Engineer: The target is a RidA family protein from Ruminococcus: MDFERVNIKGGSAYEDVAGYSRIVKAGPFVYVSGTTSVTPEGTVYGEGDPYEQAKYIFNKLVGLLEENGVSREEVVKVNIFATKSSYNNEITRAYSEYFKESRPCCTWIGIKELNRPTQLVEIEMQAIVGAKA

The starting nanobody, numbered sequentially along its chain, is: QVQLQESGGGLVQAGGSLRLSCAASGRVDDDMIYGWYRQAPGKERELVATIFADGSTKYADSVRGRFTIARDNAKNTVYLQMNSLNPEDTAVYYCNALENPKHPSDQPDYWGQGTQVTVSS

Predicted starting complex, target first:
Amino acid sequence: MDFERVNIKGGSAYEDVAGYSRIVKAGPFVYVSGTTSVTPEGTVYGEGDPYEQAKYIFNKLVGLLEENGVSREEVVKVNIFATKSSYNNEITRAYSEYFKESRPCCTWIGIKELNRPTQLVEIEMQAIVGAKA
Amino acid sequence: QVQLQESGGGLVQAGGSLRLSCAASGRVDDDMIYGWYRQAPGKERELVATIFADGSTKYADSVRGRFTIARDNAKNTVYLQMNSLNPEDTAVYYCNALENPKHPSDQPDYWGQGTQVTVSS
């Protein structure tokens, strides 16, 4: 059985330069690339504010998923990469606002750095269409 | 902060040539990645050409062999030489700058305001 595959752009210039998609849907399986709070204008939203950065990322990704027929209740895995462990409570607050009801798997780890010091958190996701909580 | 200013657009007959320039100012590094994008009315913006910090280049299939991207780091300027233009090349052309990424993930970038290229038949 061959899955229908759709590559979905997130609007970032680096997607075009490096050749990657924001979202790939392959049959019921949905993969979301690691995302930071970079705006369509190329700026970092929420400098110094890990809650606002995480909220922006979740809003962007959930919005793009919903525009493409994937509900937040179909998200089964969220991976969070943060540059300091002290950001835990703020990022968890943003995460809970979106996912406390559906309760996907969640991995959170500290990392050394992202591309710029102003980027505090990167988030990736997986979803399965039809797998609502 | 990096500011980008395009110039060199205009009206040209099919088969003609234009050279676009993009002047970069502010906190410009020699390891920036520059690109030219274009957007025709009613269409999505598309990548036309990229020049990496090491001087290597990539081109969209639609412009390969006709367009050349080049950089002059001493002048912080990127050029797009456009030859053998056809009406399908009509678009607003945008310069983009990316700081060389440390990791394969999102990063901030910078955009110019664009310059119009119109190719008459």

Analyst: Every structure and binding outcome here comes from computation, not from measurement.

Engineer: What does P108R, in the binder's CDR3, do?

Analyst: Predicted binding is much weaker. The proline rests against target V44 and R116, while the mutant has no reliable pose. A long, positive side chain beside R116 may be repelled, and losing the proline ring may loosen the loop. The starting design remains the template, the best design so far, on which each mutant is built.

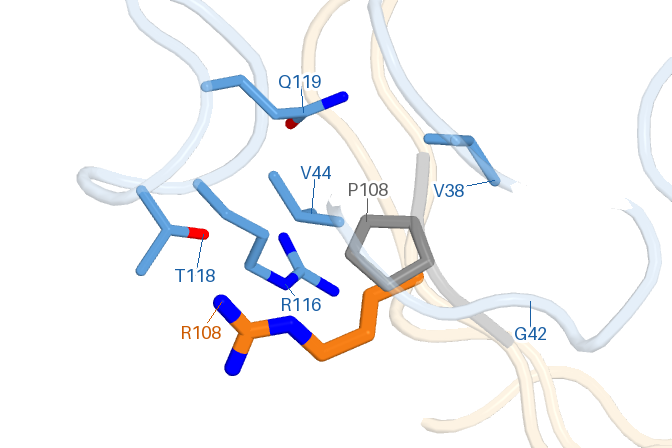
P108R laid onto the template's pose, with the old side chain gray, the new one orange, and target residues including V44 and R116 blue. Throughout, dashed lines are the polar contacts of just the one model drawn; some don't hold up in repeat predictions, and the text doesn't count them.

Engineer: How about P101V with D106Y, both in CDR3?

Analyst: The pair is computed to be highly unfavorable, so the template stays. Binder P101 lies against target Y14. Binder D106 forms a salt bridge with target R22, hydrogen bonds to T36 and contacts T35 and V38. Tyrosine removes that charge and adds bulk, a plausible cause, but the mutant cannot be placed with confidence and either edit could contribute.

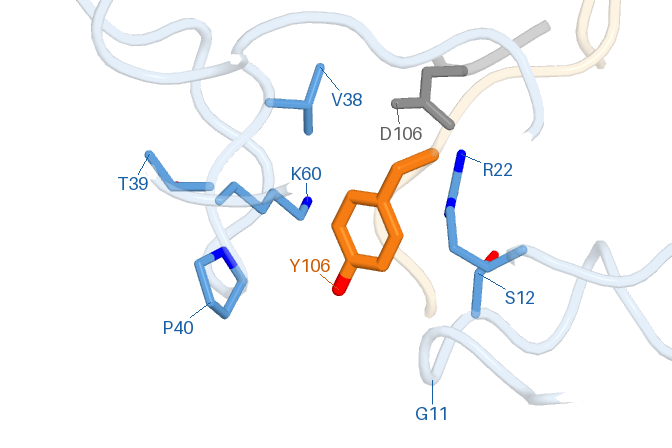
D106Y with target residues including S12, R22 and V38.

Engineer: And K102R with D106T, in the same loop?

Analyst: Predicted binding is far weaker, and neither edit is kept. In the template, K102 pairs with target E113. Arginine preserves that positive charge, whereas threonine at 106 cannot form a salt bridge with target R22. That makes D106T the likelier culprit, though there is no trustworthy pose to check.

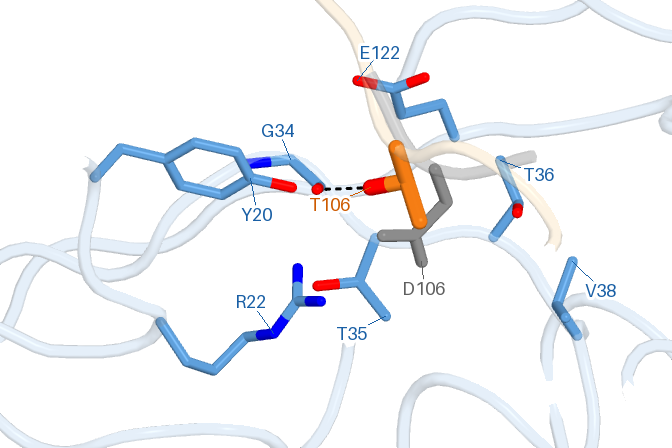
D106T with target residues including Y20, R22 and T36.

Engineer: What happens with N96Y, at the base of CDR3?

Analyst: It is computed to be unfavorable and is dropped. The asparagine only grazes target A13, while the tyrosine reaches V17. Meanwhile, binder framework residue Y37 trades its hydrogen bond to the backbone of target A13 for one to D16. The larger ring may shift how the framework meets this helical stretch.

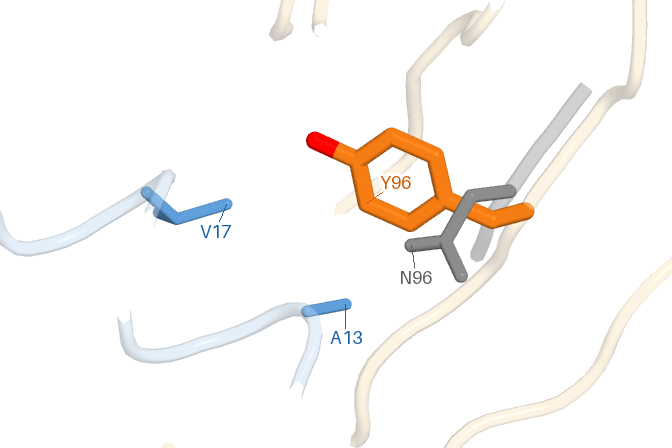
N96Y with target A13 and V17.

Engineer: What about the CDR3 edits P104V and D109N together?

Analyst: Predicted binding is stronger, and this mutant becomes the template. Binder P104 hardly meets target Y14, whereas valine settles against Y20, a reasonable partner for a small hydrophobic side chain. Position 109 keeps its backbone hydrogen bond with target G42.

Elsewhere, binder L47 gains contact with target V17 and binder D106 bonds to target S12. Against that, binder K102 nears the like-charged target R116, and binder E99 and S105 lose hydrogen bonds to target R116 and N115, respectively. Better packing or less negative charge near target E41 could explain the gain, but neither edit is tested alone.

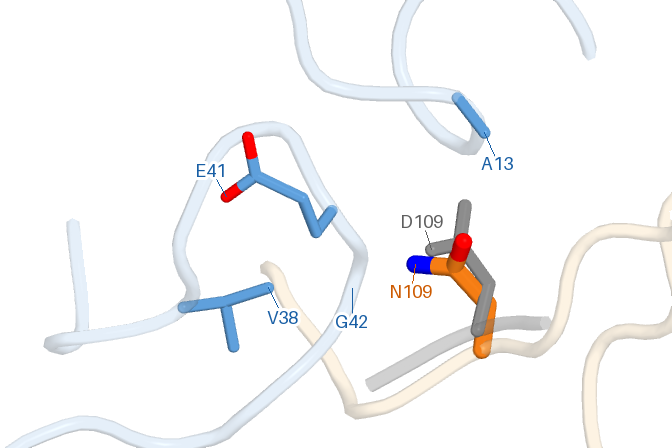
D109N with target A13, V38, E41 and G42.

Engineer: How does that template take N96R with D106E?

Analyst: The combination is computed to be strongly unfavorable and is discarded. Binder N96 scarcely reaches target A13, while D106 now bonds to target S12 and Y20 and pairs with R22, despite the nearby negative E15. The mutant has no dependable pose. Glutamate keeps the charge but may be too long, or arginine at 96 may crowd the target's helix.

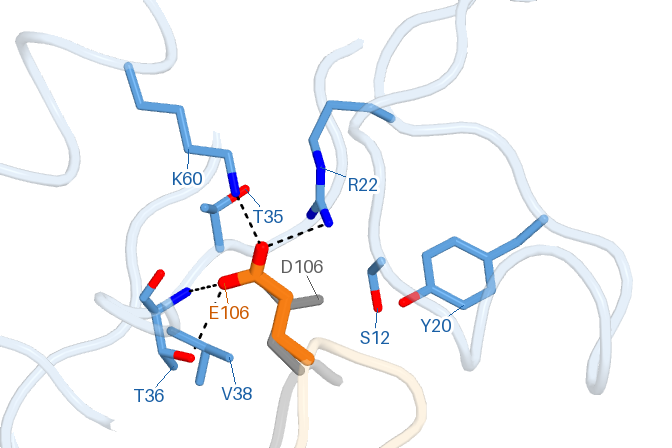
D106E with target residues including S12, Y20 and R22.

Engineer: And D106L by itself?

Analyst: Predicted binding is much weaker, so aspartate stays. This isolates position 106, and changing it is enough to leave the complex without a convincing pose. Leucine branches much as aspartate does, but its side chain can neither pair with target R22 nor hydrogen bond to S12 and Y20. The site appears to need the carboxylate's chemistry.

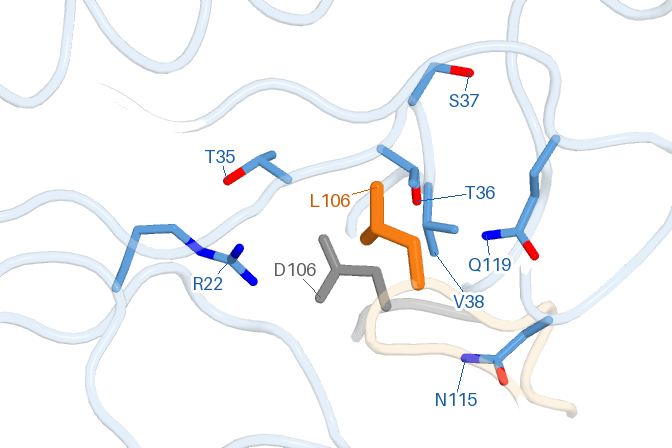
D106L laid onto the template's pose, with target residues including R22, T36 and V38.

Engineer: What comes of T50N in CDR2, combined with D106S?

Analyst: This mutant is computed to be very unfavorable, leaving the template unchanged. Binder T50 only brushes target V17. Serine at 106 is polar but short and neutral, so it cannot replace the salt bridge to target R22. No reliable pose emerges, and T50N may share the blame. Still, every replacement at 106 so far fits a need for both aspartate's charge and its length.

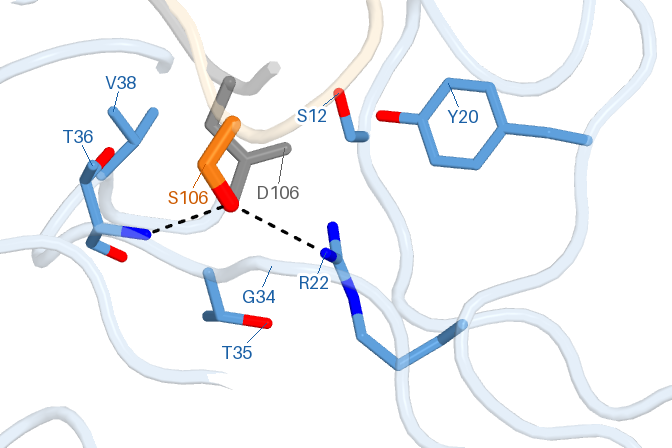
D106S with target residues including S12, Y20, R22 and T36.

Engineer: How does Q107Y in CDR3 fare?

Analyst: Its predicted binding is far weaker, and it is set aside. Glutamine touches target N115 and hydrogen bonds to it. Tyrosine lies against N115 and Y14 without that bond. Binder S105 also loses its backbone bond to N115, and D106 swaps target S12 for T36. The ring may push the loop out of register, outweighing a new contact between binder T50 and target V17.

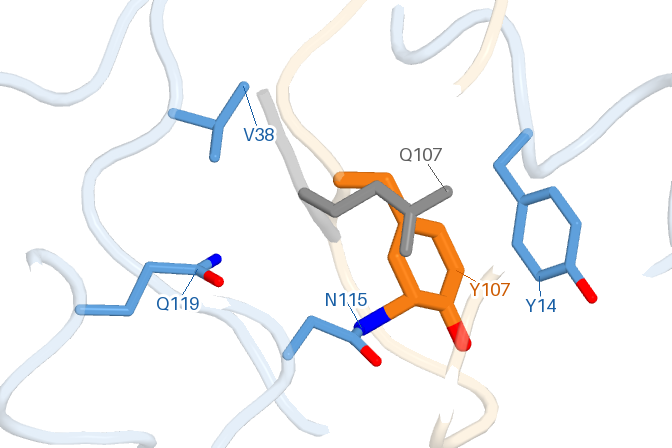
Q107Y with target Y14, V38, N115 and Q119.

Engineer: How does H103Y in CDR3 fare?

Analyst: It is computed to be favorable and joins the template. Like histidine, tyrosine lies against target L114 and N115 and bonds to N115 through its backbone. It also reaches E113, adding packing and a hydrogen bond. The longer, hydroxyl-tipped ring seems to extend an existing fit. Binder D106 also shifts its hydrogen bonding from target S12 and Y20 to T36.

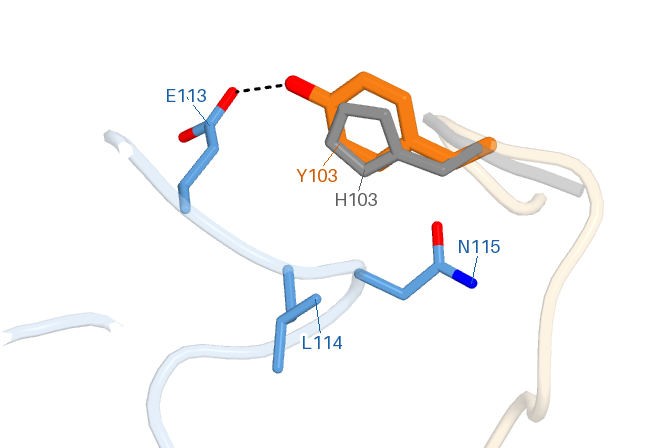
H103Y with target E113, L114 and N115.

Engineer: What about S105H, further along the loop?

Analyst: Predicted binding becomes much weaker, so serine is retained. Its hydroxyl bonds to target E122 and its backbone to N115. Histidine contacts L114, N115 and E122 and bonds to the backbone of N115, but gives up the E122 bond. Binder N100 also loses its backbone bond to target R116, and Y103 its packing against N115. The space probably suits only a small polar group.

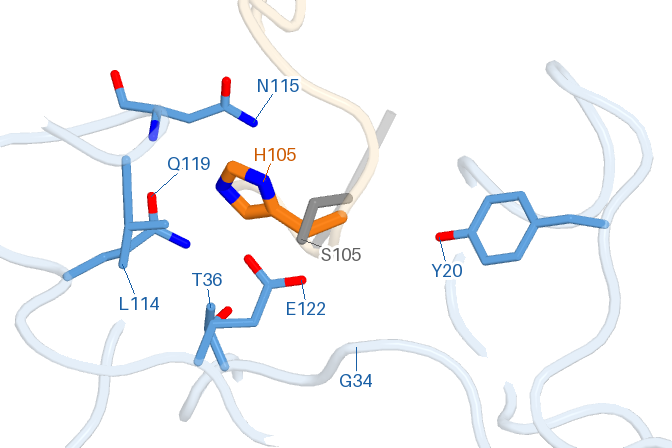
S105H with target residues including L114, N115 and E122.

Engineer: What does P108F do?

Analyst: It is computed to be highly unfavorable, and proline stays. Phenylalanine keeps the contacts with target V44, R116 and Q119 and adds V38, G42 and T43. However, binder N100 loses its bond to R116, and framework Y37 and L47 lose packing against target A13 and V17. Together with P108R, this suggests that proline's compactness or rigidity matters more than extra local contact.

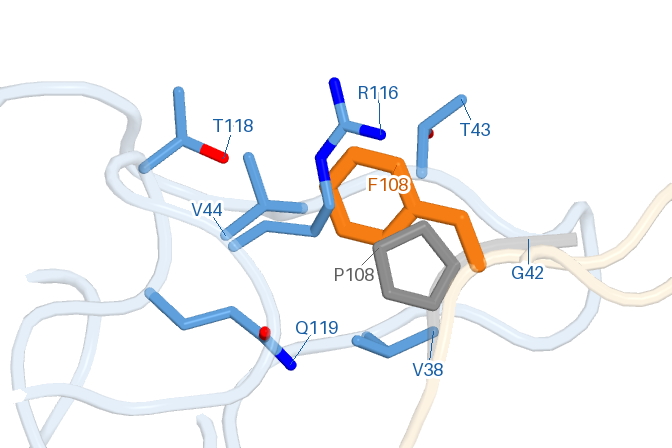
P108F with target residues including V38, T43, V44 and R116.

Engineer: And P101L alone?

Analyst: Predicted binding is far weaker, so the template holds. Leucine meets target Y14 just as proline does, but binder S105 loses its backbone bond to target N115, and D106 loses a hydrogen bond to target T36. Proline may hold the loop in shape for those bonds. The earlier mutant containing P101V is consistent with that, although it also changes D106.

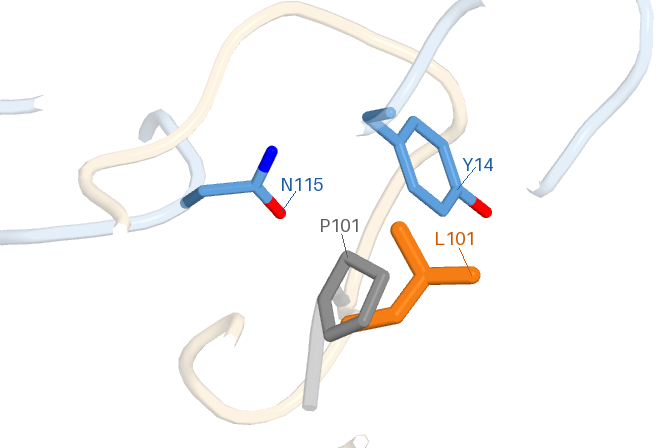
P101L with target Y14 and N115.

Engineer: What is the result of Q107V?

Analyst: The mutant has stronger predicted binding and takes over as the template. Glutamine at this stage contacts target Y14 and N115. Valine keeps both contacts but drops the hydrogen bond to N115, and binder P108 loses contact with target Q119, so the contacts alone don't explain the gain. Perhaps a compact, branched side chain steadies the loop where tyrosine crowds it. Since both lose the N115 bond, that loss alone is unlikely to explain Q107Y.

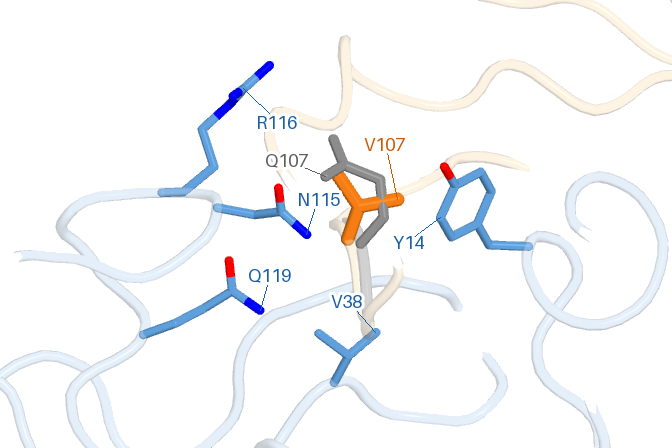
Q107V with target residues including Y14, N115 and Q119.

Engineer: What about N100G with Y103L, both in CDR3?

Analyst: Together they are computed to be strongly unfavorable, and neither is carried forward. Glycine preserves the backbone bond to target R116. Leucine keeps contact with target L114 and the backbone bond to N115, but loses the E113 hydrogen bond and the packing against E113 and N115. Binder K102 also loses its salt bridge to E113 and approaches positive R116. Letting go of E113 is a plausible cause, though glycine's flexibility may contribute.

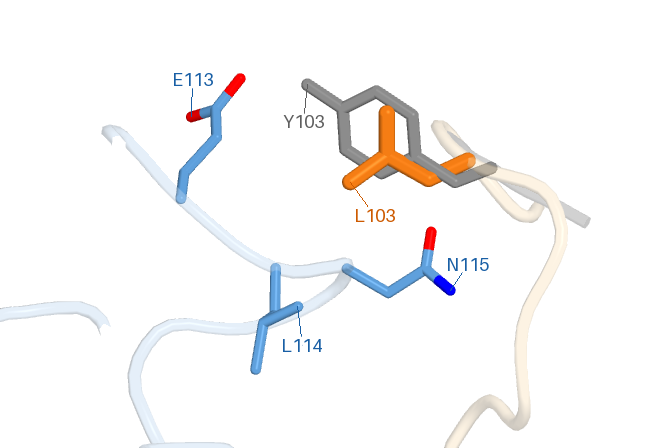
Y103L with target E113, L114 and N115.

Engineer: Which design is best overall?

Analyst: The template carrying H103Y, P104V, Q107V and D109N. Its predicted binding is much stronger than the starting design's, and its interface is modelled with confidence.

Its sequence is: QVQLQESGGGLVQAGGSLRLSCAASGRVDDDMIYGWYRQAPGKERELVATIFADGSTKYADSVRGRFTIARDNAKNTVYLQMNSLNPEDTAVYYCNALENPKYVSDVPNYWGQGTQVTVSS

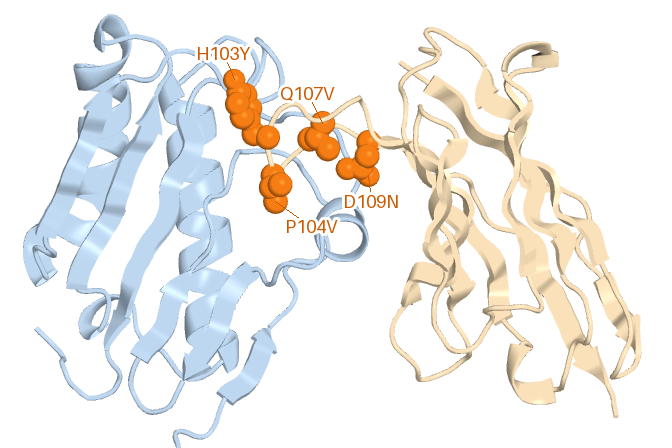
The whole final complex, with the target pale blue, the binder pale orange and the side chains that differ from the start as orange spheres.

Engineer: So what does this target want from a binder?

Analyst: The predictions favor a CDR3 that matches the target's charges and bonds through its backbone to target N115, R116 and G42. Aspartate at 106 pairs with target R22, lysine at 102 with target E113, and glutamate at 99 with target R116. Tyrosine at 103 spans target E113 to N115, and a small serine at 105 reaches target E122.

They also favor prolines at 101 and 108, a compact valine at 107, and valine at 104 together with asparagine at 109. Binder Y37, L47, F52 and L98 cover the target's helical stretch from A13 to V17 with aromatic and aliphatic side chains, though no mutant tests them.

The predictions argue against replacing D106 or either proline, giving up the contacts with target E113, or adding bulk at 96, 105 or 107. Larger side chains at those positions can gain local contacts while costing hydrogen bonds elsewhere in the interface.